Mutating a nanobody against mannose-1-phosphate guanylyltransferase

The target is mannose-1-phosphate guanylyltransferase from Bacteroidota, possibly a single domain of it: MKPELKYIELKSGFGDTGPAWIGMAEFSKSGRTVYFNGKALKNSNAQGIAGNYYDIESGDEYWVSGIKKNGTDRHWAGGGKVMIDRNVVDLYLSLVDFNMLDKNRFDLVDILPTEKQKFAELENQKLN

The starting nanobody, numbered sequentially rather than by an antibody scheme, is: QVQLQESGGGLVQPGGSLRLSCAASGSFFRLLYVGWYRQPPGKQREWVATIIGGTLTFYADSVKGRFAISRDNAKNTVYLQMNDLKPEDTAVYYCNAETRRSESWGQGTQVTVSS

Structure prediction before any mutation:
Amino acid sequence: MKPELKYIELKSGFGDTGPAWIGMAEFSKSGRTVYFNGKALKNSNAQGIAGNYYDIESGDEYWVSGIKKNGTDRHWAGGGKVMIDRNVVDLYLSLVDFNMLDKNRFDLVDILPTEKQKFAELENQKLN
Amino acid sequence: QVQLQESGGGLVQPGGSLRLSCAASGSFFRLLYVGWYRQPPGKQREWVATIIGGTLTFYADSVKGRFAISRDNAKNTVYLQMNDLKPEDTAVYYCNAETRRSESWGQGTQVTVSS
Repeated sequence: MKPELKYIELKSGFGDTGPAWIGMAEFSKSGRTVYFNGKALKNSNAQGIAGNYYDIESGDEYWVSGIKKNGTDRHWAGGGKVMIDRNVVDLYLSLVDFNMLDKNRFDLVDILPTEKQKFAELENQKLN
Repeated sequence: QVQLQESGGGLVQPGGSLRLSCAASGSFFRLLYVGWYRQPPGKQREWVATIIGGTLTFYADSVKGRFAISRDNAKNTVYLQMNDLKPEDTAVYYCNAETRRSESWGQGTQVTVSS
């Protein structure tokens, strides 16, 4: 499954104000695991409280979604800038209805590659 | 609509190398997910590699470290350098370009790795 540009927001411990990212997410062969920013996020299968994915190491819940054309991926009641990987800015701008980033809404960051192999044992464990 | 044409496939010995090319028409090429898939004999098509923006690259685990994807924006062409080829790499290789609204595929080029 090819990597895709995603909006990713930490929900555990936060409402709509948690850290949020836009960057390339990689996937397991089955597509059930999302690898991003040094984490492996597994689909909650509708069992999450605040998110649709959870970090297999910490249990923290995340919201993972596609990119909205109008750039309103952050909940309107939330706040704070969205961290966008500088390497995907041109791709992001090709997908949205505007042609430059609003620096009041976005912080440019570098998102490190995720070493997927270190999660192999944890990914093979079933929840329950 | 983007039209894609692959070339560079062939027969090669294990441990050998090939370079595949994917020439694209249209300006969507610069703004898209562009990449390679392959279909091994009797198996489902699987993702191989993707390049975004000319510098951001991703690889399937099975080819990481052996394959390198690159692009030449002036030629609207994406390349797949395949090194240390193995019999398991035998497949029809397809170039793919995807936008939010559409997806384009080439017709494929055969790569056969055999002693």

All structures and binding effects described here are predicted by computation, not measured in a laboratory.

The first trial puts leucine in place of the binder's Phe58, a CDR2 residue that lies against target Pro3, Met24 and Glu26. This mutation likely disfavors complex formation. The variant has no reliably modelled binding position. In this sequence, at least, the smaller leucine may cover the patch less well than the aromatic ring. The starting design remains the parent sequence, the best so far and the basis for the next trial.

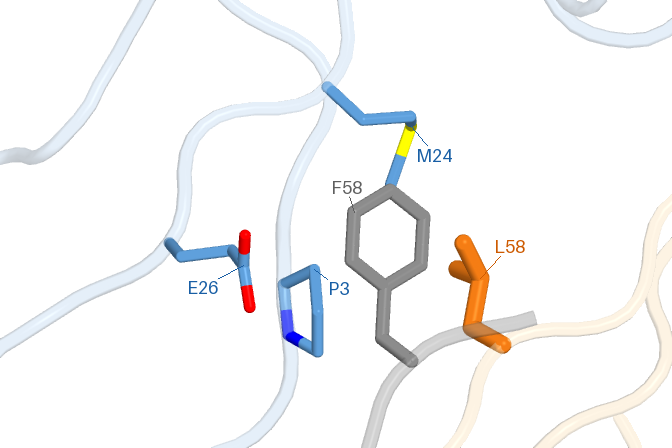
Leucine in place of Phe58 near target Pro3, Met24 and Glu26, with the old side chain gray, the new one orange and target residues blue. In every panel, a dashed line is a polar contact in that particular model; the discussion ignores those that don't recur across predictions.

The second trial puts glutamate in place of Tyr59, a CDR2 residue that only grazes target Lys116. For binding to the target, the mutation is predicted to be neutral. Glu59 finds no lasting partner despite the nearby positive charge, and binder Leu56 slips off target Met24. Position 59 seems too peripheral to matter much, and the parent sequence is kept.

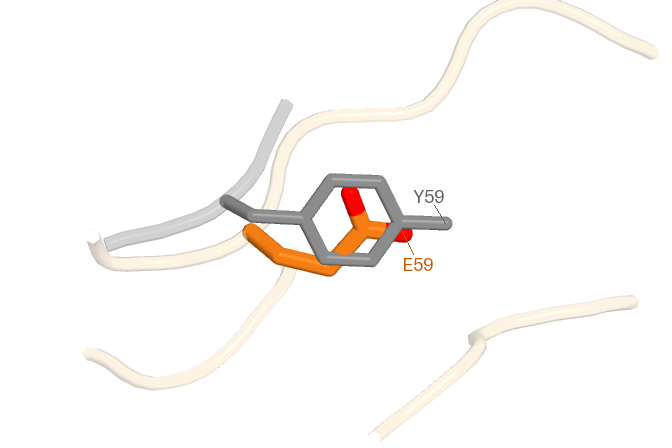
Glutamate in place of Tyr59, with no target residue close enough to draw.

The third trial tests the shorter aspartate in place of the same Tyr59, at the fringe of target Lys116. With this mutation, the modelled binder appears to bind just as tightly. Asp59 also makes no steady contact. Other contacts shuffle, with the hydrogen bond from binder Tyr33 moving from the backbone of target Leu5 to that of Pro3, but nothing is gained overall. Tyr59 stays.

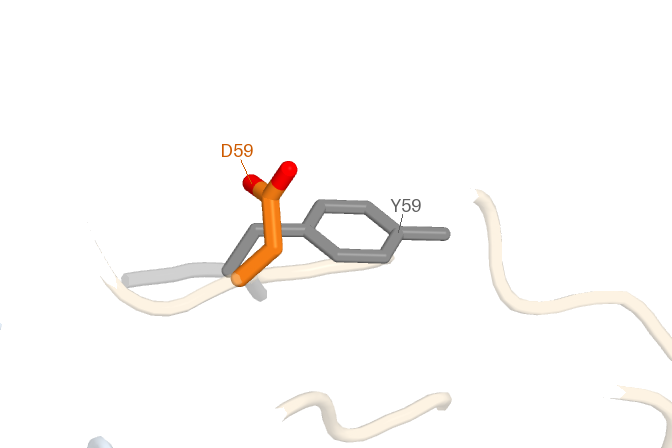
Aspartate in place of Tyr59, with no target residue near enough to show.

The fourth trial combines histidine in place of Tyr33, lysine in place of Glu98 and histidine in place of Arg100. Tyr33, in CDR1, packs against target Lys2, Glu4, Met24 and Leu91 and hydrogen bonds to the Leu5 backbone. In CDR3, Glu98 forms a salt bridge with target Lys2, while Arg100 rests on target Leu95, hydrogen bonds to its backbone and lies near the like charge of Lys69. Under these mutations, predicted binding is worse. No dependable complex emerges, and the set is dropped. Lys98 would plausibly repel target Lys2, although the three effects cannot be separated.

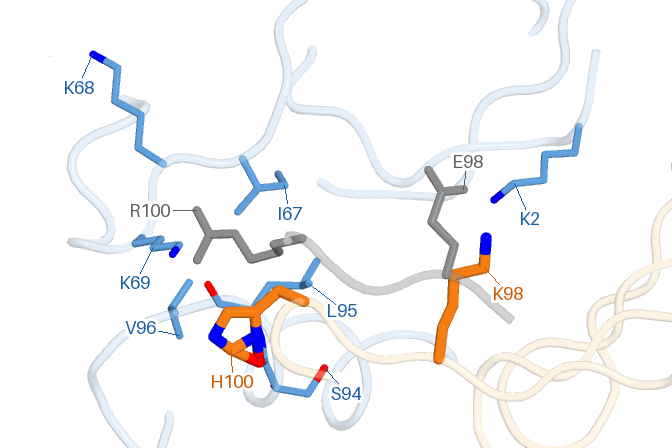
Histidine in place of Arg100 and lysine in place of Glu98, with target residues including Lys2, Lys69 and Leu95.

The fifth trial puts valine in place of both Leu56, which touches target Met24 and Asn87 from CDR2, and Arg100, which rests on target Leu95. Introducing the pair decreases the computed affinity. The variant's placement is uncertain, and it is discarded. Valine may be too short to reach at either site, and its side chain cannot hydrogen bond.

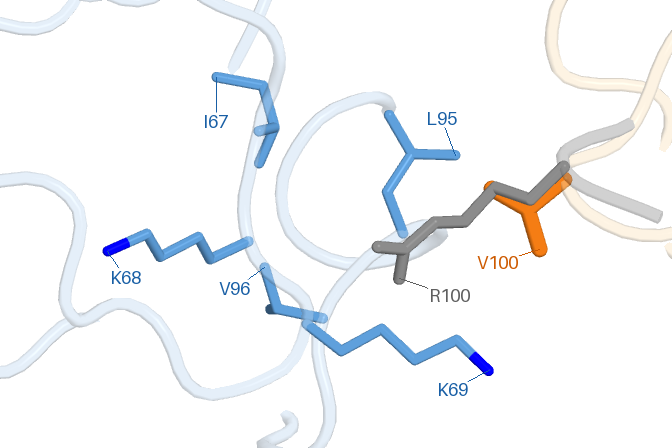
Valine in place of Arg100, overlaid on the parent's pose, near target residues including Lys69 and Leu95.

The sixth trial puts lysine in place of Phe58, valine in place of Tyr59 and leucine in place of Arg100. The old residues respectively cover target Pro3, Met24 and Glu26, brush Lys116 and bond to the Leu95 backbone. Following these mutations, the target is expected to be bound less well than by the parent sequence, which stands. No convincing arrangement is found. A charge beside the nonpolar Pro3 and Met24 is one possible cause.

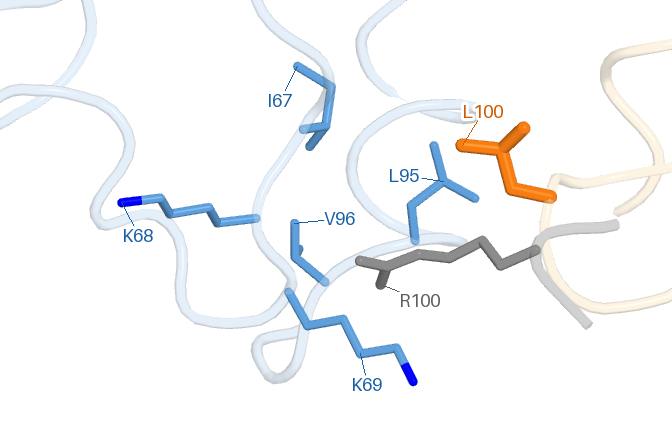
Leucine in place of Arg100, near target residues including Lys69 and Leu95.

The seventh trial puts glycine in place of Thr55, a CDR2 residue with no stable contact to the target. The mutation likely favors complex formation by a large margin. Gly55 makes no steady contact either, and binder Leu56 loses its packing on target Met24, so the contacts do not explain the gain. Glycine allows backbone angles that threonine resists and may ease the turn of the loop. This variant becomes the parent sequence.

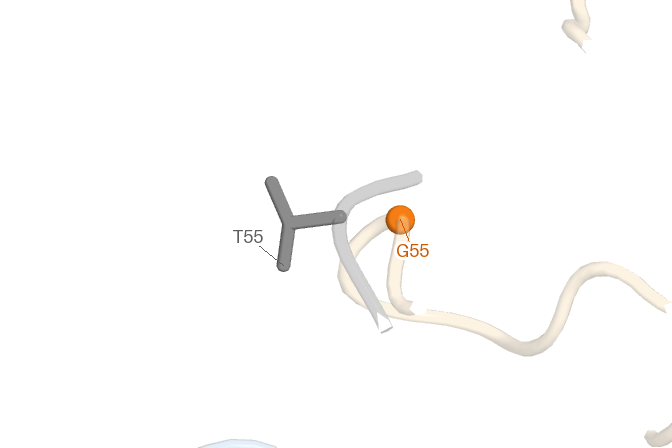
Glycine in place of Thr55, with no target residue within drawing range.

The eighth trial puts alanine in place of Gly53 and histidine in place of Phe58. Gly53, in CDR2, skims target Asn87, Asp90 and Leu91, and Phe58 now rests on target Pro3 and Met24. For binding to the target, the pair is predicted to be beneficial. Ala53 packs against target Leu91, His58 keeps both of the ring's contacts, and the backbone of binder Arg100 gains a hydrogen bond to target Lys69. The added methyl group may fill a gap, though neither mutation is tested alone. Both are carried forward.

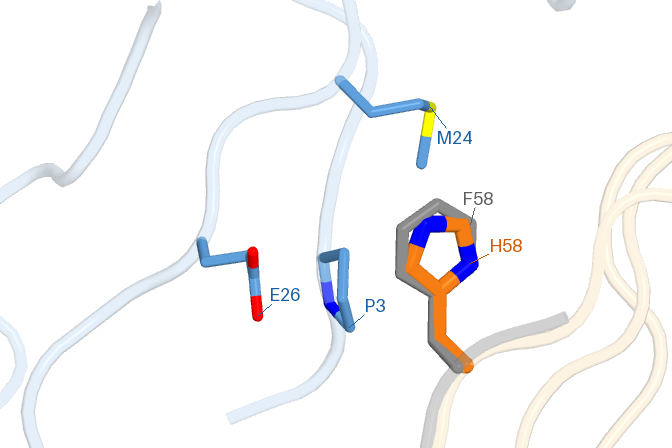
Histidine in place of Phe58, with target Pro3, Met24 and Glu26.

The ninth trial puts tyrosine in place of Arg30 and alanine in place of Tyr33, both in CDR1. Arg30 hydrogen bonds to target Ser94, while Tyr33 spans target Lys2, Glu4 and Leu91 and bonds to the Leu5 backbone. With these mutations, the binder appears in the prediction to bind far less tightly. It settles into no clear position, and the pair is rejected. Alanine can replace neither the ring nor the hydroxyl of tyrosine, though the change at position 30 may also contribute.

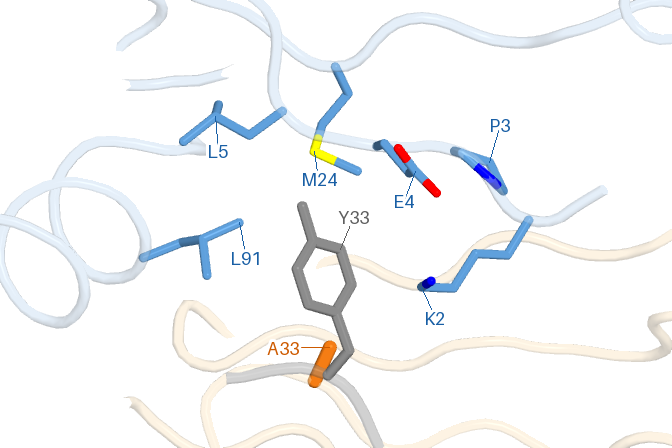
Alanine in place of Tyr33, overlaid on the parent's pose, with target residues including Lys2, Glu4, Leu5 and Leu91.

The tenth trial puts aspartate in place of Tyr33, tryptophan in place of Leu56 and aspartate in place of Glu98. Tyr33 holds the same contacts, Leu56 lightly touches target Met24 and Asn87, and Glu98 pairs with target Lys2. Under these mutations, computed binding is much worse. The complex cannot be modelled with confidence, so the parent sequence is retained. Among several possible causes, Asp33 would set a negative charge near target Glu4 and the nonpolar Leu91.

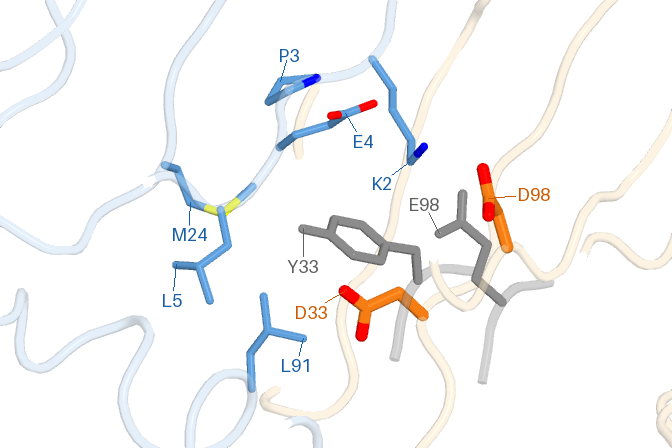
Aspartate in place of Tyr33 and Glu98, overlaid on the parent's pose, with target residues including Lys2, Glu4 and Leu91.

The eleventh trial puts histidine in place of Arg30, the partner of target Ser94, and aspartate in place of Glu98, the partner of target Lys2. Introducing them sharply decreases the predicted affinity, and neither is kept. Asp98 preserves the salt bridge, but His30 has no steady contact, and the bond from binder Arg100 to target Lys69 disappears. Both new side chains are shorter, so lost reach at either position could be responsible.

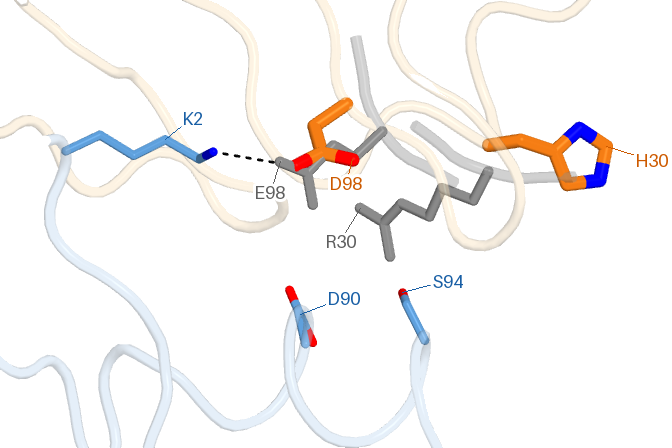
Aspartate in place of Glu98 and histidine in place of Arg30, with target Lys2, Asp90 and Ser94.

The twelfth trial puts asparagine in place of Arg30, aspartate in place of Glu98 and tyrosine in place of Arg100. The first two old residues engage target Ser94 and Lys2, while Arg100 contacts target Lys69 and Leu95 and now forms a salt bridge with Asp97. Following these mutations, the target is expected to be bound far less well than by the parent sequence, which is unchanged. Asn30 loses the Ser94 bond, Asp98 still pairs with Lys2, and Tyr100 lies on Lys69 and Leu95 without the bridge to Asp97. The changes at 30 and 98 parallel the previous trial and may share its cause.

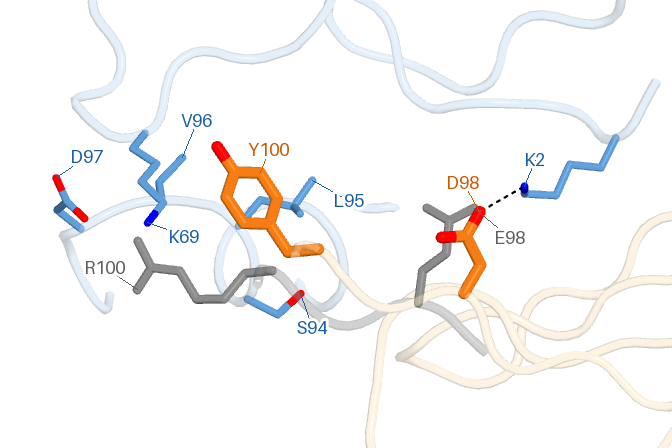
Tyrosine in place of Arg100 and aspartate in place of Glu98, with target residues including Lys2, Lys69, Leu95 and Asp97.

The thirteenth trial puts leucine in place of Ala53, leucine in place of His58 and lysine in place of Arg100. Ala53 touches target Leu91, His58 covers target Pro3 and Met24, and Arg100 engages target Lys69, Leu95 and Asp97. Together, the mutations likely favor complex formation, and the variant becomes the parent sequence. Leu53 reaches target Asp90 as well as Leu91, and Leu58 retains Pro3 and Met24. Binder Ile52 and Leu56 gain packing on target Val88 and Asn87, respectively. Lys100 only brushes target Ser94 and Leu95, and binder Arg30 and Leu32 let go of Ser94. Fuller CDR2 packing may outweigh these losses. Leu58 was unfavorable in the first trial, so either its effect depends on its neighbors or the other mutations compensate.

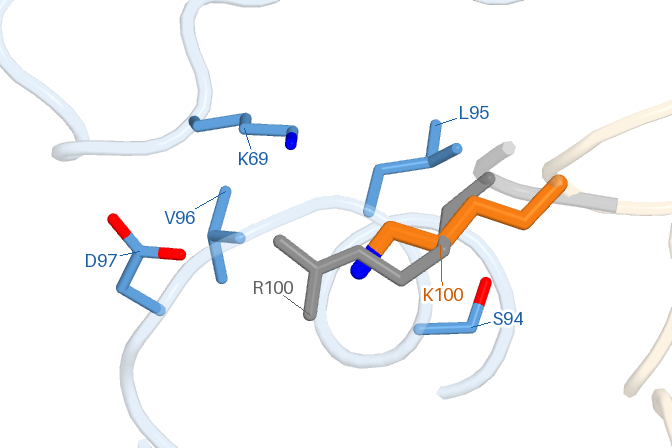
Lysine in place of Arg100, with target residues including Lys69, Ser94, Leu95 and Asp97.

The fourteenth trial puts arginine in place of Gly54, a CDR2 residue in glancing contact with target Asp90. For binding to the target, the mutation is predicted to be strongly detrimental. Arg54 packs against Asp90 and forms a salt bridge with it, so the contacts do not account for the loss. The loop may need glycine's backbone freedom here, and an exposed salt bridge often contributes little. Gly54 is retained.

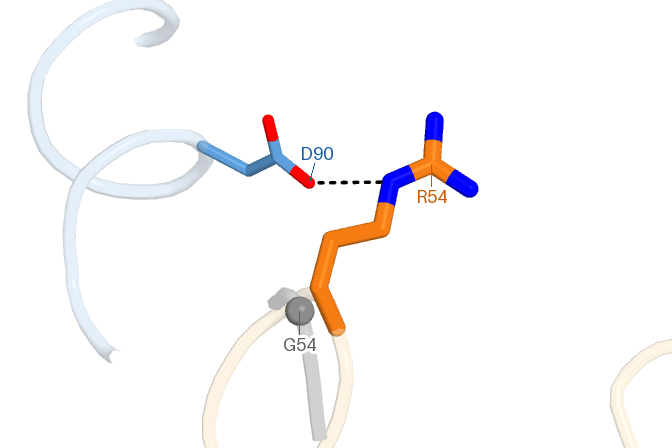
Arginine in place of Gly54, with target Asp90.

The fifteenth trial puts leucine in place of Gly54, alanine in place of Leu56 and aspartate in place of Leu58. These residues respectively skim target Asp90, rest on Asn87 and cover Pro3 and Met24. With the three mutations, the modelled binder appears to bind much less tightly. Its position on the target is unresolved, and the set is dropped. Losing Gly54 may again strain the loop, while two leucines that pack against the target are also removed.

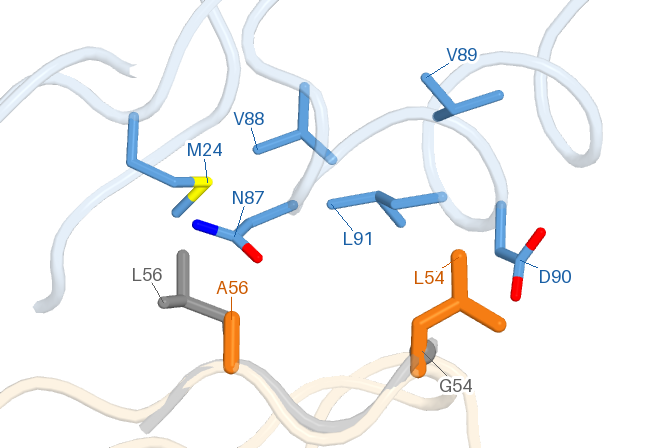
Leucine in place of Gly54 and alanine in place of Leu56, overlaid on the parent's pose, with target residues including Met24, Asn87 and Asp90.

The sixteenth trial puts leucine in place of Tyr33, which contacts target Lys2, Glu4, Leu5 and Leu91, and aspartate in place of Leu58, which covers target Pro3 and Met24. Under these mutations, predicted binding is far worse, and neither is adopted. Leu33 keeps only Leu91 and loses the backbone hydrogen bond. Asp58 touches Pro3 but leaves Met24 and sits against the like charge of target Glu26. Both changes probably cost something, and new packing by binder Thr50 and Leu56 does not make up for them.

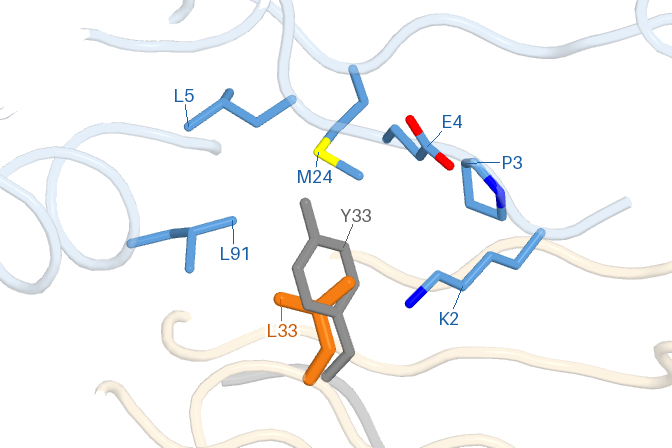
Leucine in place of Tyr33, with target residues including Lys2, Glu4, Leu5 and Leu91.

The best design comes from the thirteenth trial and carries Leu53, Gly55, Leu58 and Lys100. Its interface is modelled with confidence, and it is predicted to bind far better than the starting design. Its sequence is: QVQLQESGGGLVQPGGSLRLSCAASGSFFRLLYVGWYRQPPGKQREWVATIILGGLTLYADSVKGRFAISRDNAKNTVYLQMNDLKPEDTAVYYCNAETKRSESWGQGTQVTVSS

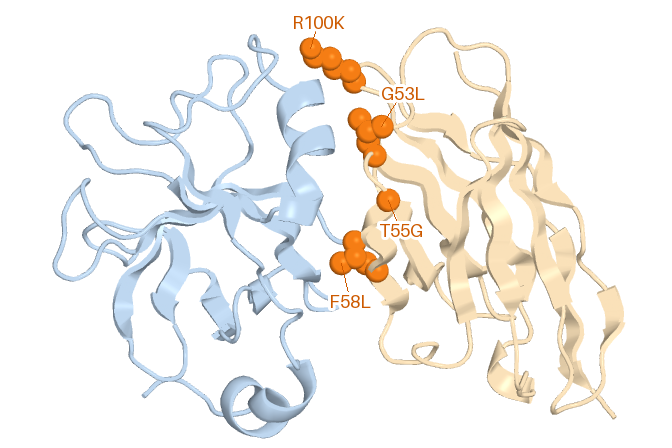
The final complex, with the target pale blue, the binder pale orange and the side chains that differ from the start as orange spheres.

The predictions favor a binder that covers two neighboring surfaces of this target. Along the target's N-terminal residues, binder Trp47 lies on Met1, Lys2 and Pro3, while Tyr33 packs on Lys2 and Glu4, bonds to the Leu5 backbone and reaches across to Leu91. On the helical surface from target Asn87 to Leu95, the nonpolar binder residues Leu32, Ile52, Leu53 and Leu56 supply the packing. Position 58 suits an uncharged side chain able to cover target Pro3 and Met24. Binder Glu98 and Asp61 add salt bridges to target Lys2 and Lys116.

The predictions also favor glycine at binder positions 54 and 55, the clearest evidence from single mutations, probably for the sake of loop shape. Position 59 tolerates acidic residues without benefit, and every improved design has a long basic residue at 100. They argue against replacing Arg30, Tyr33 or Glu98 and against a charge at 58, although those changes are tested only in combination. They also discourage giving up Gly54 for a salt bridge to target Asp90.